# A nanobody against a lasso peptide biosynthesis PqqD family chaperone

The target is a PqqD family chaperone of lasso peptide biosynthesis, from Desulfobacteraceae.

Target sequence: MILDTKVTRSDEVLTSEVDGEVVMMSIDAGTYSGLDAIGSKIWELLEKPITVSEICDIMMSRYDVERDVCEKDVLSFLEDLASDNTIRIVDADR

Starting nanobody, numbered sequentially along the chain: QVQLQESGGGLVQAGGSLRLSCAASGSIGPGDPAGWYRQAPGKQREFVAISTDDSTDYAGSVKGRFTISRDNAKNTVYLQMNSLEPEDTAVYYCNVERPGIIYWGQGTQVTVSA

Backbone model:
């Protein structure tokens, strides 16, 4: 995944909201993960197709963070979500 | 994506010791905080211990008795619990924090009898 990669929420994601934060459930492992405030904000942006670079631009406009730190953390977060099909890569030709 | 599984809980007499393990399905990065929390019946989940690549920290009620450690070769986080007291009875959960995401295990029961 690179800065120009466009991503959005998968259509078949099992999530819910508890106390304003997104909860994601792994049925196979019987475990839970939760998005913190930063992860939940990025999840809002993923409602429509958006590039990694655009996510970083928005996050830097709201938070006092260096660009390289923002890019590393956003990529790590998106790679985690992609690894279990919580998000999908959008084909630029479509 | 990271799956966590706790083990090592059980029944122990006061003054005894237990070692809890938290095995991860993937690599735990040295910079990814890993920690232990506990929840007694009818109470809120409370902090017990946390390990980062630079430091450890403990709840005051367990400091000096509990030790968190990490074995990167086994992708496992440990909690050594010594001088156990009945008030330590709870379900113990491990977690791993990654950018934007916190992963939790299912928990392991620890019961300390008088």
């Amino acid at each position: 995944m690179i800065l120009d990669t466009k991503v959005t929420r998968s259509d078949e994601v099992l999530t819910s909201e508890v106390d304003g934060e997104v909860v994601m459930m792994s049925i196979d492992a019987g475990t839970y993960s939760g998005l913190d405030a930063i992860g939940s904000k990025i999840w809002e942006l993923l409602e429509k197709p958006i590039t990694v670079s655009e996510i970083c631009d928005i996050m830097m406009s709201r938070y006092d963070v260096e660009r390289d730190v923002c890019e590393k953390d956003v990529l790590s977060f998106l790679e985690d979500l992609a690894s279990d099909n919580t998000i999908r890569i959008v084909d630029a030709d479509r | 994506q990271v799956q966590l599984q706790e083990s090592g809980g059980g029944l122990v007499q006061a003054g005894g010791s237990l070692r809890l393990s938290c095995a991860a399905s993937g690599s735990i990065g040295p910079g990814d905080p890993a920690g232990w929390y506990r929840q007694a019946p009818g109470k809120q989940r409370e902090f017990v211990a946390i390990s980062t690549d630079d430091s450890t920290d403990y709840a005051g009620s367990v400091k000096g008795r509990f030790t968190i450690s990490r074995d990167n070769a086994k992708n496992t986080v440990y909690l050594q619990m010594n001088s156990l007291e009945p008030e330590d009875t709870a379900v113990y959960y491990c977690n791993v924090e990654r950018p934007g995401i916190i992963y939790w295990g299912q928990g392991t029961q620890v019961t300390v009898s008088a």

Every structure and binding effect here is a computed prediction, not a measurement.

## CDR3 along the target's strand and helices

The first candidate makes the swaps R98K and Y103N, and is predicted to fall far short of the template, the best design so far. In the template, the binder's R98 forms a salt bridge with target D80 and a hydrogen bond to target S76, while its Y103 rests against target S33. The candidate cannot be placed reliably on the target. Lysine keeps the charge but lacks arginine's broad hydrogen-bonding group, and asparagine has no ring, so either swap could be responsible.

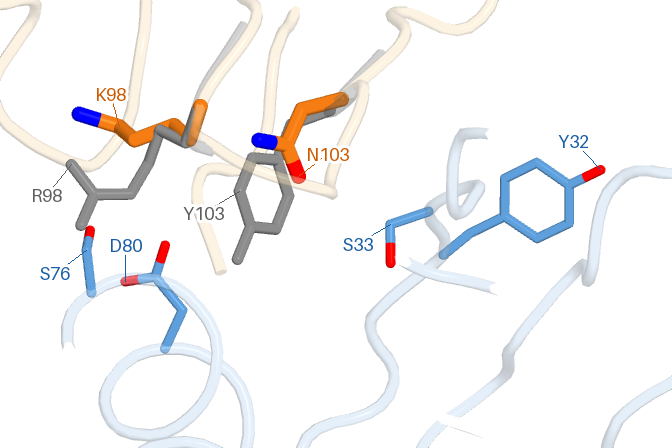
Binder swaps Y103N and R98K near target Y32, S33, S76 and D80, with old side chains gray, new ones orange and target residues blue. Only one of the repeated predictions is pictured each time, with dashes for its possible hydrogen bonds; the text counts only contacts that most of the models share.

The predicted effect of R98E, G100Y, I102K and Y103P is a large reduction in binding, and the pose becomes uncertain. The template's G100 and I102 make backbone-to-backbone hydrogen bonds with target D36 and G34. Proline may distort this extended stretch, and glutamate at 98 would bring a negative charge toward target D80. The swaps cannot be judged separately.

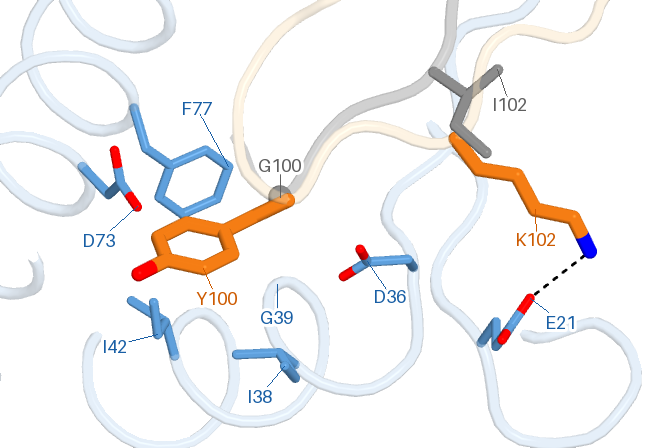
G100Y and I102K, with target residues including D36, I38, I42 and F77.

Predicted affinity for the candidate with R98H, P99E, I101H and Y103H drops steeply, leaving no dependable pose. The template's P99 lies against target D73, and its I101 against target L35, F77 and D80. Glutamate beside an aspartate and polar histidine on a largely hydrophobic patch are both plausible liabilities.

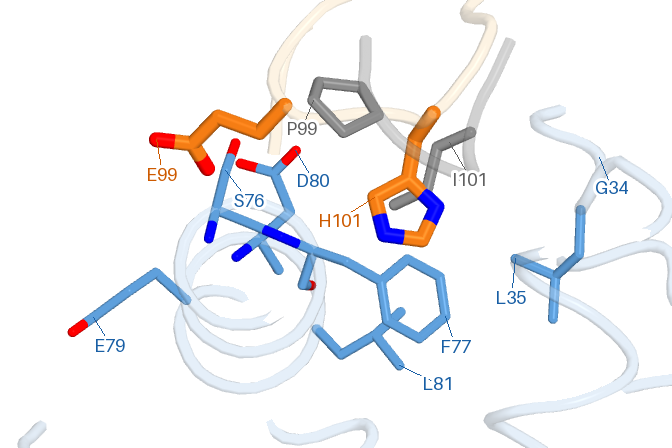
I101H and P99E, laid onto the template's pose, near target L35, F77, D80 and L81.

For the R98Y, P99T candidate, modelled affinity declines sharply, and its placement is unresolved. Tyrosine cannot reproduce the salt bridge to target D80, and threonine loosens the backbone where proline met target D73.

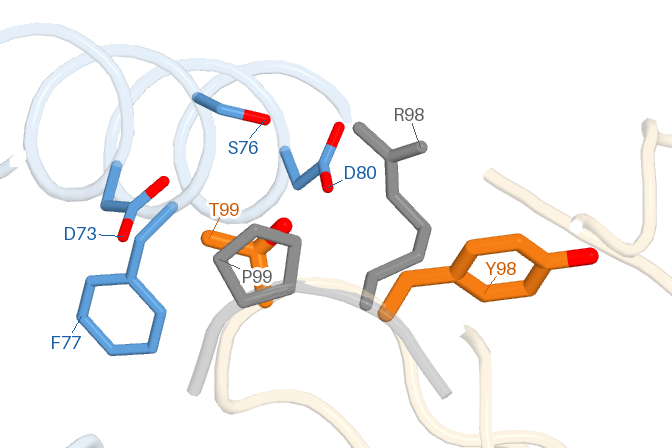
P99T and R98Y beside target D73, S76, F77 and D80.

With I102N and Y103R, the binder is predicted to underperform the template badly, again without a trustworthy pose. Binder R98 is intact, so keeping it is not enough. Both swaps may unsettle the pairing with the target strand at S33 and G34, since asparagine favors extended backbones less than isoleucine does and arginine replaces a rigid ring with a flexible chain.

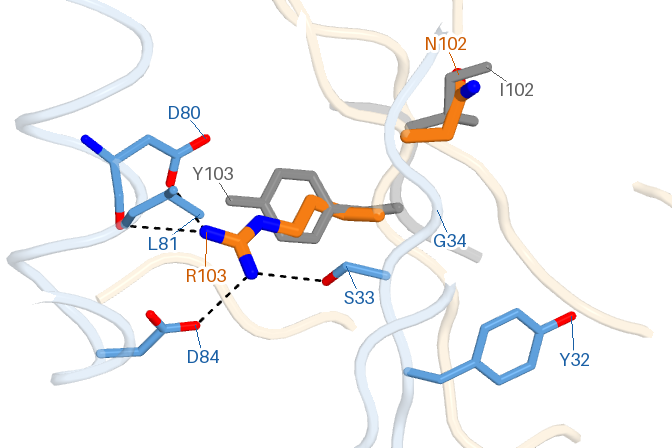
Y103R and I102N with target Y32, S33, G34, D80 and D84.

The computed effect of R98M, P99H, G100D and Y103W is a heavy loss of binding, with no clear docking position. Methionine removes the charge that paired with target D80, and aspartate at 100 would sit near target D36 and D73. These could mask whatever tryptophan does at 103.

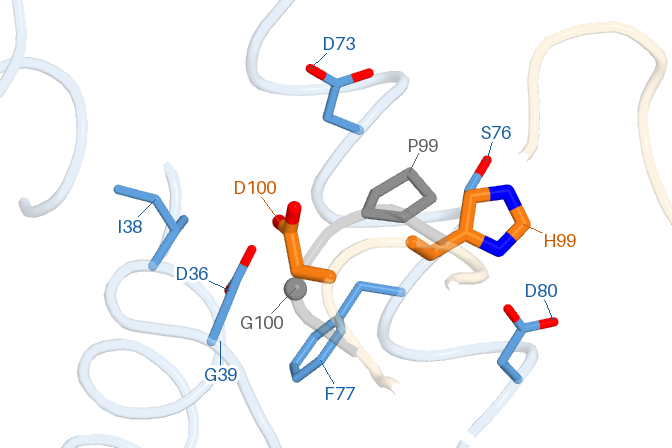
G100D and P99H near target D36, I38, D73 and F77.

## CDR1

Predicted affinity for the G29N, A34V candidate stays about the same, so the template is retained. Neither CDR1 position holds a steady contact with the target, before or after. Binder I101 trades its contact with target D80 for one with S33, with no evident net effect.

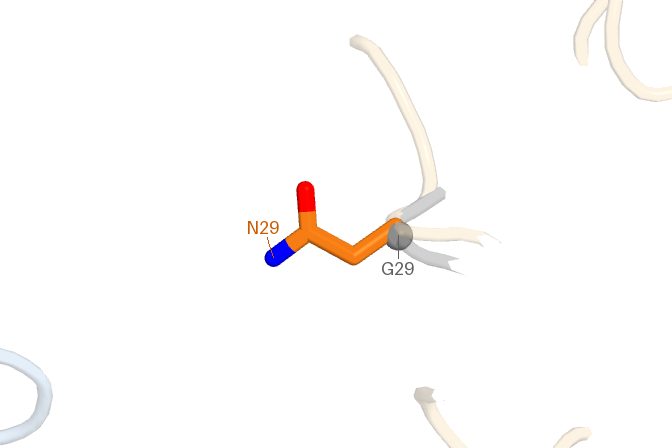
G29N, with no target residue close enough to be drawn.

## CDR3 from target S33 to D84, with neighboring CDR1

For the I102T, Y103W candidate, predicted affinity improves, and both swaps enter the template. Binder T102 keeps the backbone bond to target G34; like isoleucine, it is beta-branched and suits a strand. Where tyrosine met only target S33, W103 also reaches D80 and D84 and hydrogen-bonds to D84. Elsewhere, binder Q1 meets target A29, the backbone of binder V2 bonds to target D84, and binder I101 shifts from target D80 to S33. The larger ring is an appealing explanation, but threonine may contribute too.

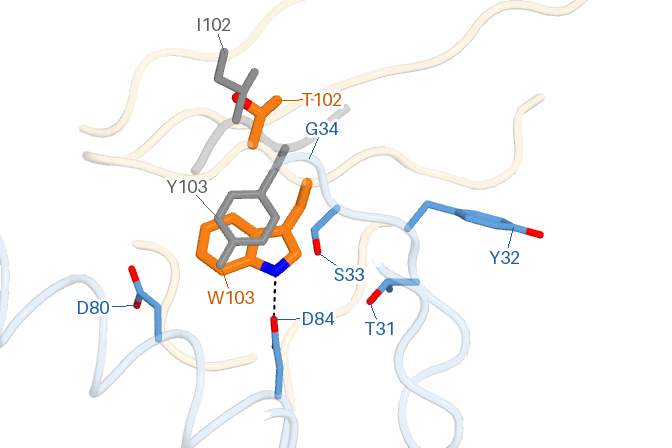
Y103W and I102T beside target T31, Y32, S33, G34, D80 and D84.

Carrying S27K, R98N, I101V and W103N, the binder is predicted to perform far below the new template, and its pose is unreliable. Binder S27 only grazes target D80 and S83. The other swaps probably matter more, as they remove the salt-bridging charge, shorten the side chain against target L35 and F77, and discard the ring beside target D84.

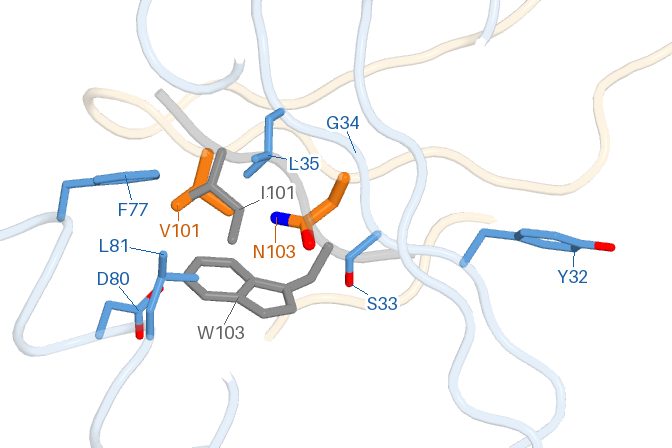
I101V and W103N near target S33, L35, F77 and D80.

The modelled effect of S27T, P99L, I101L and T102P is a severe reduction in binding, with no settled pose. The template's S27 and P99 make only light contacts, and leucine keeps position 101 hydrophobic, though differently shaped. Proline at 102 is the clearest suspect, because it has no backbone NH to offer in pairing with target G34.

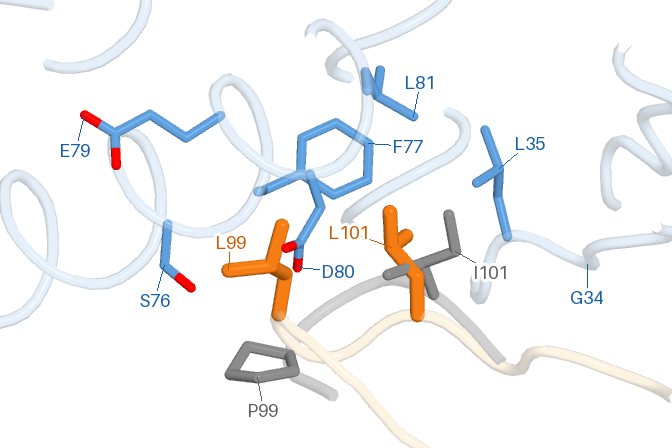
I101L and P99L, laid onto the template's pose, near target L35, S76, F77 and D80.

Predicted affinity for the S27N, R98K candidate goes far down, and no convincing pose emerges. Binder R98 lies against target D80 and forms a salt bridge with it, whereas S27 is peripheral. This suggests that arginine's shape matters as well as its charge, although S27N cannot be ruled out.

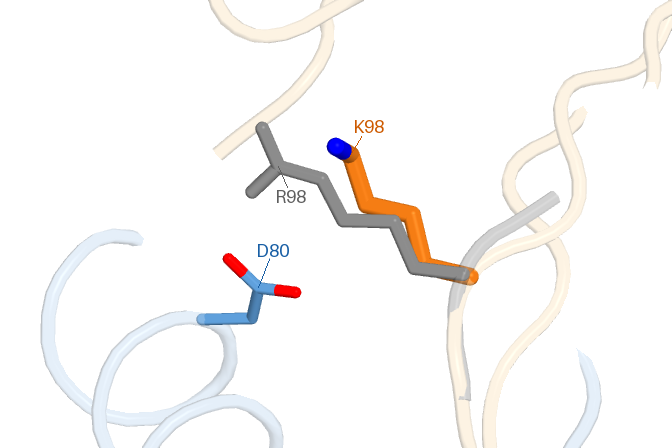
R98K beside target D80.

## CDR3 facing the target's helices

For the G100I, I101T candidate, computed affinity falls a long way, and the pose is in doubt. Threonine puts a hydroxyl where isoleucine met target L35 and F77. Branching close to the backbone at 100 might also crowd the hydrogen bond to target D36.

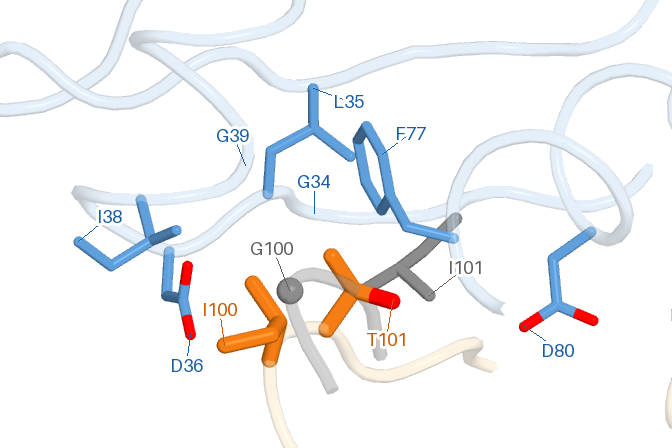
G100I and I101T, laid onto the template's pose, near target L35, D36, I38 and F77.

With G31D, G100F and W103Y, the binder is predicted to outperform the template and replaces it. Binder F100 keeps glycine's backbone bond to target D36 and adds contacts with target I38, G39, I42, D73, V74 and F77. Binder position 31 has no steady contact in either form, and the restored Y103 keeps target S33 but gives up D80 and D84. The gain therefore probably comes from the phenyl ring filling a largely hydrophobic pocket between helices, though it is not isolated. The earlier G100Y came with other swaps, so it says little against a ring here.

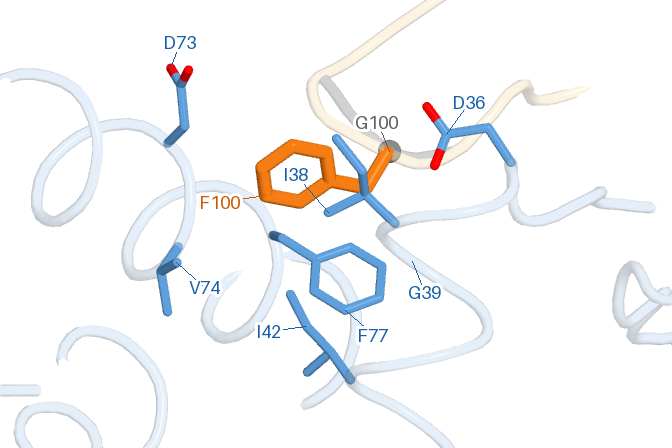
G100F among target D36, I38, G39, I42, D73, V74 and F77.

The predicted effect of I28V, P30A, T52S and P99I is an improvement, and all are carried forward. Binder positions 28 and 30 in CDR1 and 52 in CDR2 have no steady target contact, and I99 meets target D73 as proline did. Binder Y103 now touches and hydrogen-bonds to target D84, F100 also leans on target D36, and R98 loses its bond to target S76. The loop may sit slightly differently, but the contacts do not reveal which swap helps.

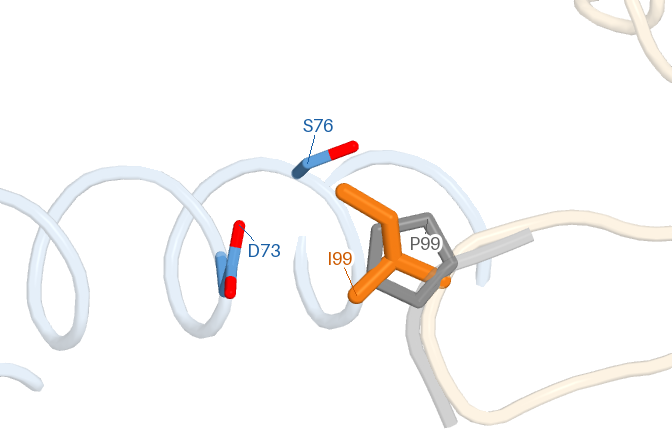
P99I beside target D73 and S76.

## The CDR3 backbone and its flanking side chains

Predicted affinity for the T102I, Y103I candidate goes down markedly, although a pose remains. Binder position 102 still bonds to the backbone of target G34. Y103 touched target T31, S33 and D84 and hydrogen-bonded to D84, whereas I103 merely brushes target Y32 and S33. Binder F100 loses its side-chain contact with target D36, and new bonds from binder Q1 to target S83 and D84 do not compensate. Losing the ring and its hydroxyl is the likelier cause, though T102I may share in it.

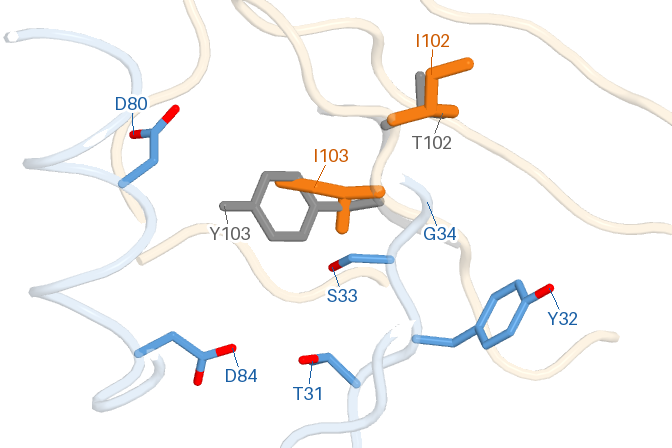
Y103I and T102I with target T31, Y32, S33, G34 and D84.

For the F100G, T102I candidate, expected affinity declines greatly. The backbone bonds to target D36 and G34 survive, but glycine loses the ring's contacts with target D36, I38, G39, I42, D73 and F77. This supports the value of filling the pocket, although T102I accompanies both this loss and the previous one and is never tested alone.

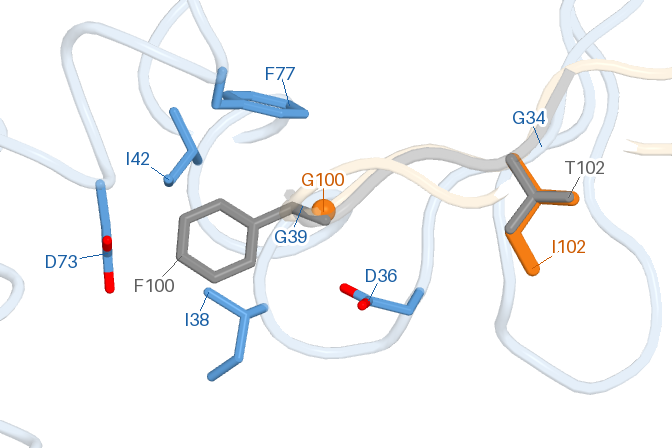
F100G and T102I near target G34, D36, I38, I42, D73 and F77.

## The whole interface

The best design is the template completed by I28V, P30A, T52S and P99I, which also carries G31D, G100F and I102T. It is predicted to bind far better than the start, with a confidently modelled interface.

Final sequence: QVQLQESGGGLVQAGGSLRLSCAASGSVGADDPAGWYRQAPGKQREFVAISSDDSTDYAGSVKGRFTISRDNAKNTVYLQMNSLEPEDTAVYYCNVERIFITYWGQGTQVTVSA

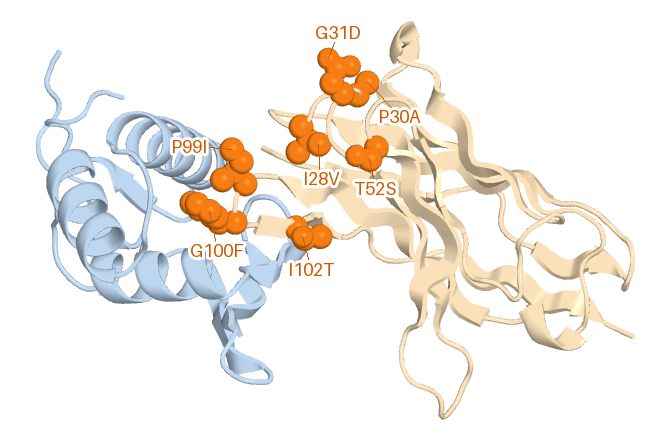
The final complex, with the target pale blue, the binder pale orange and side chains that differ from the start as orange spheres.

The predictions favor an extended CDR3 whose backbone at 100, 102 and the adjoining framework W104 pairs with target D36, G34 and Y32. Along it, they favor arginine at 98 for target D80, isoleucine at 99 against target D73, phenylalanine at 100 in the pocket by target I38, I42 and F77, and isoleucine at 101 against target L35 and F77. Binder position 102 suits beta-branched threonine, and 103 suits tyrosine or tryptophan, rings that can cover target S33 and hydrogen-bond to target D84.

They disfavor replacing binder R98, even with lysine, as well as polar residues at 101, proline at 102 or 103, an empty pocket at 100 and loss of the ring at 103. Because every candidate combines swaps, these preferences are inferences from the overall pattern.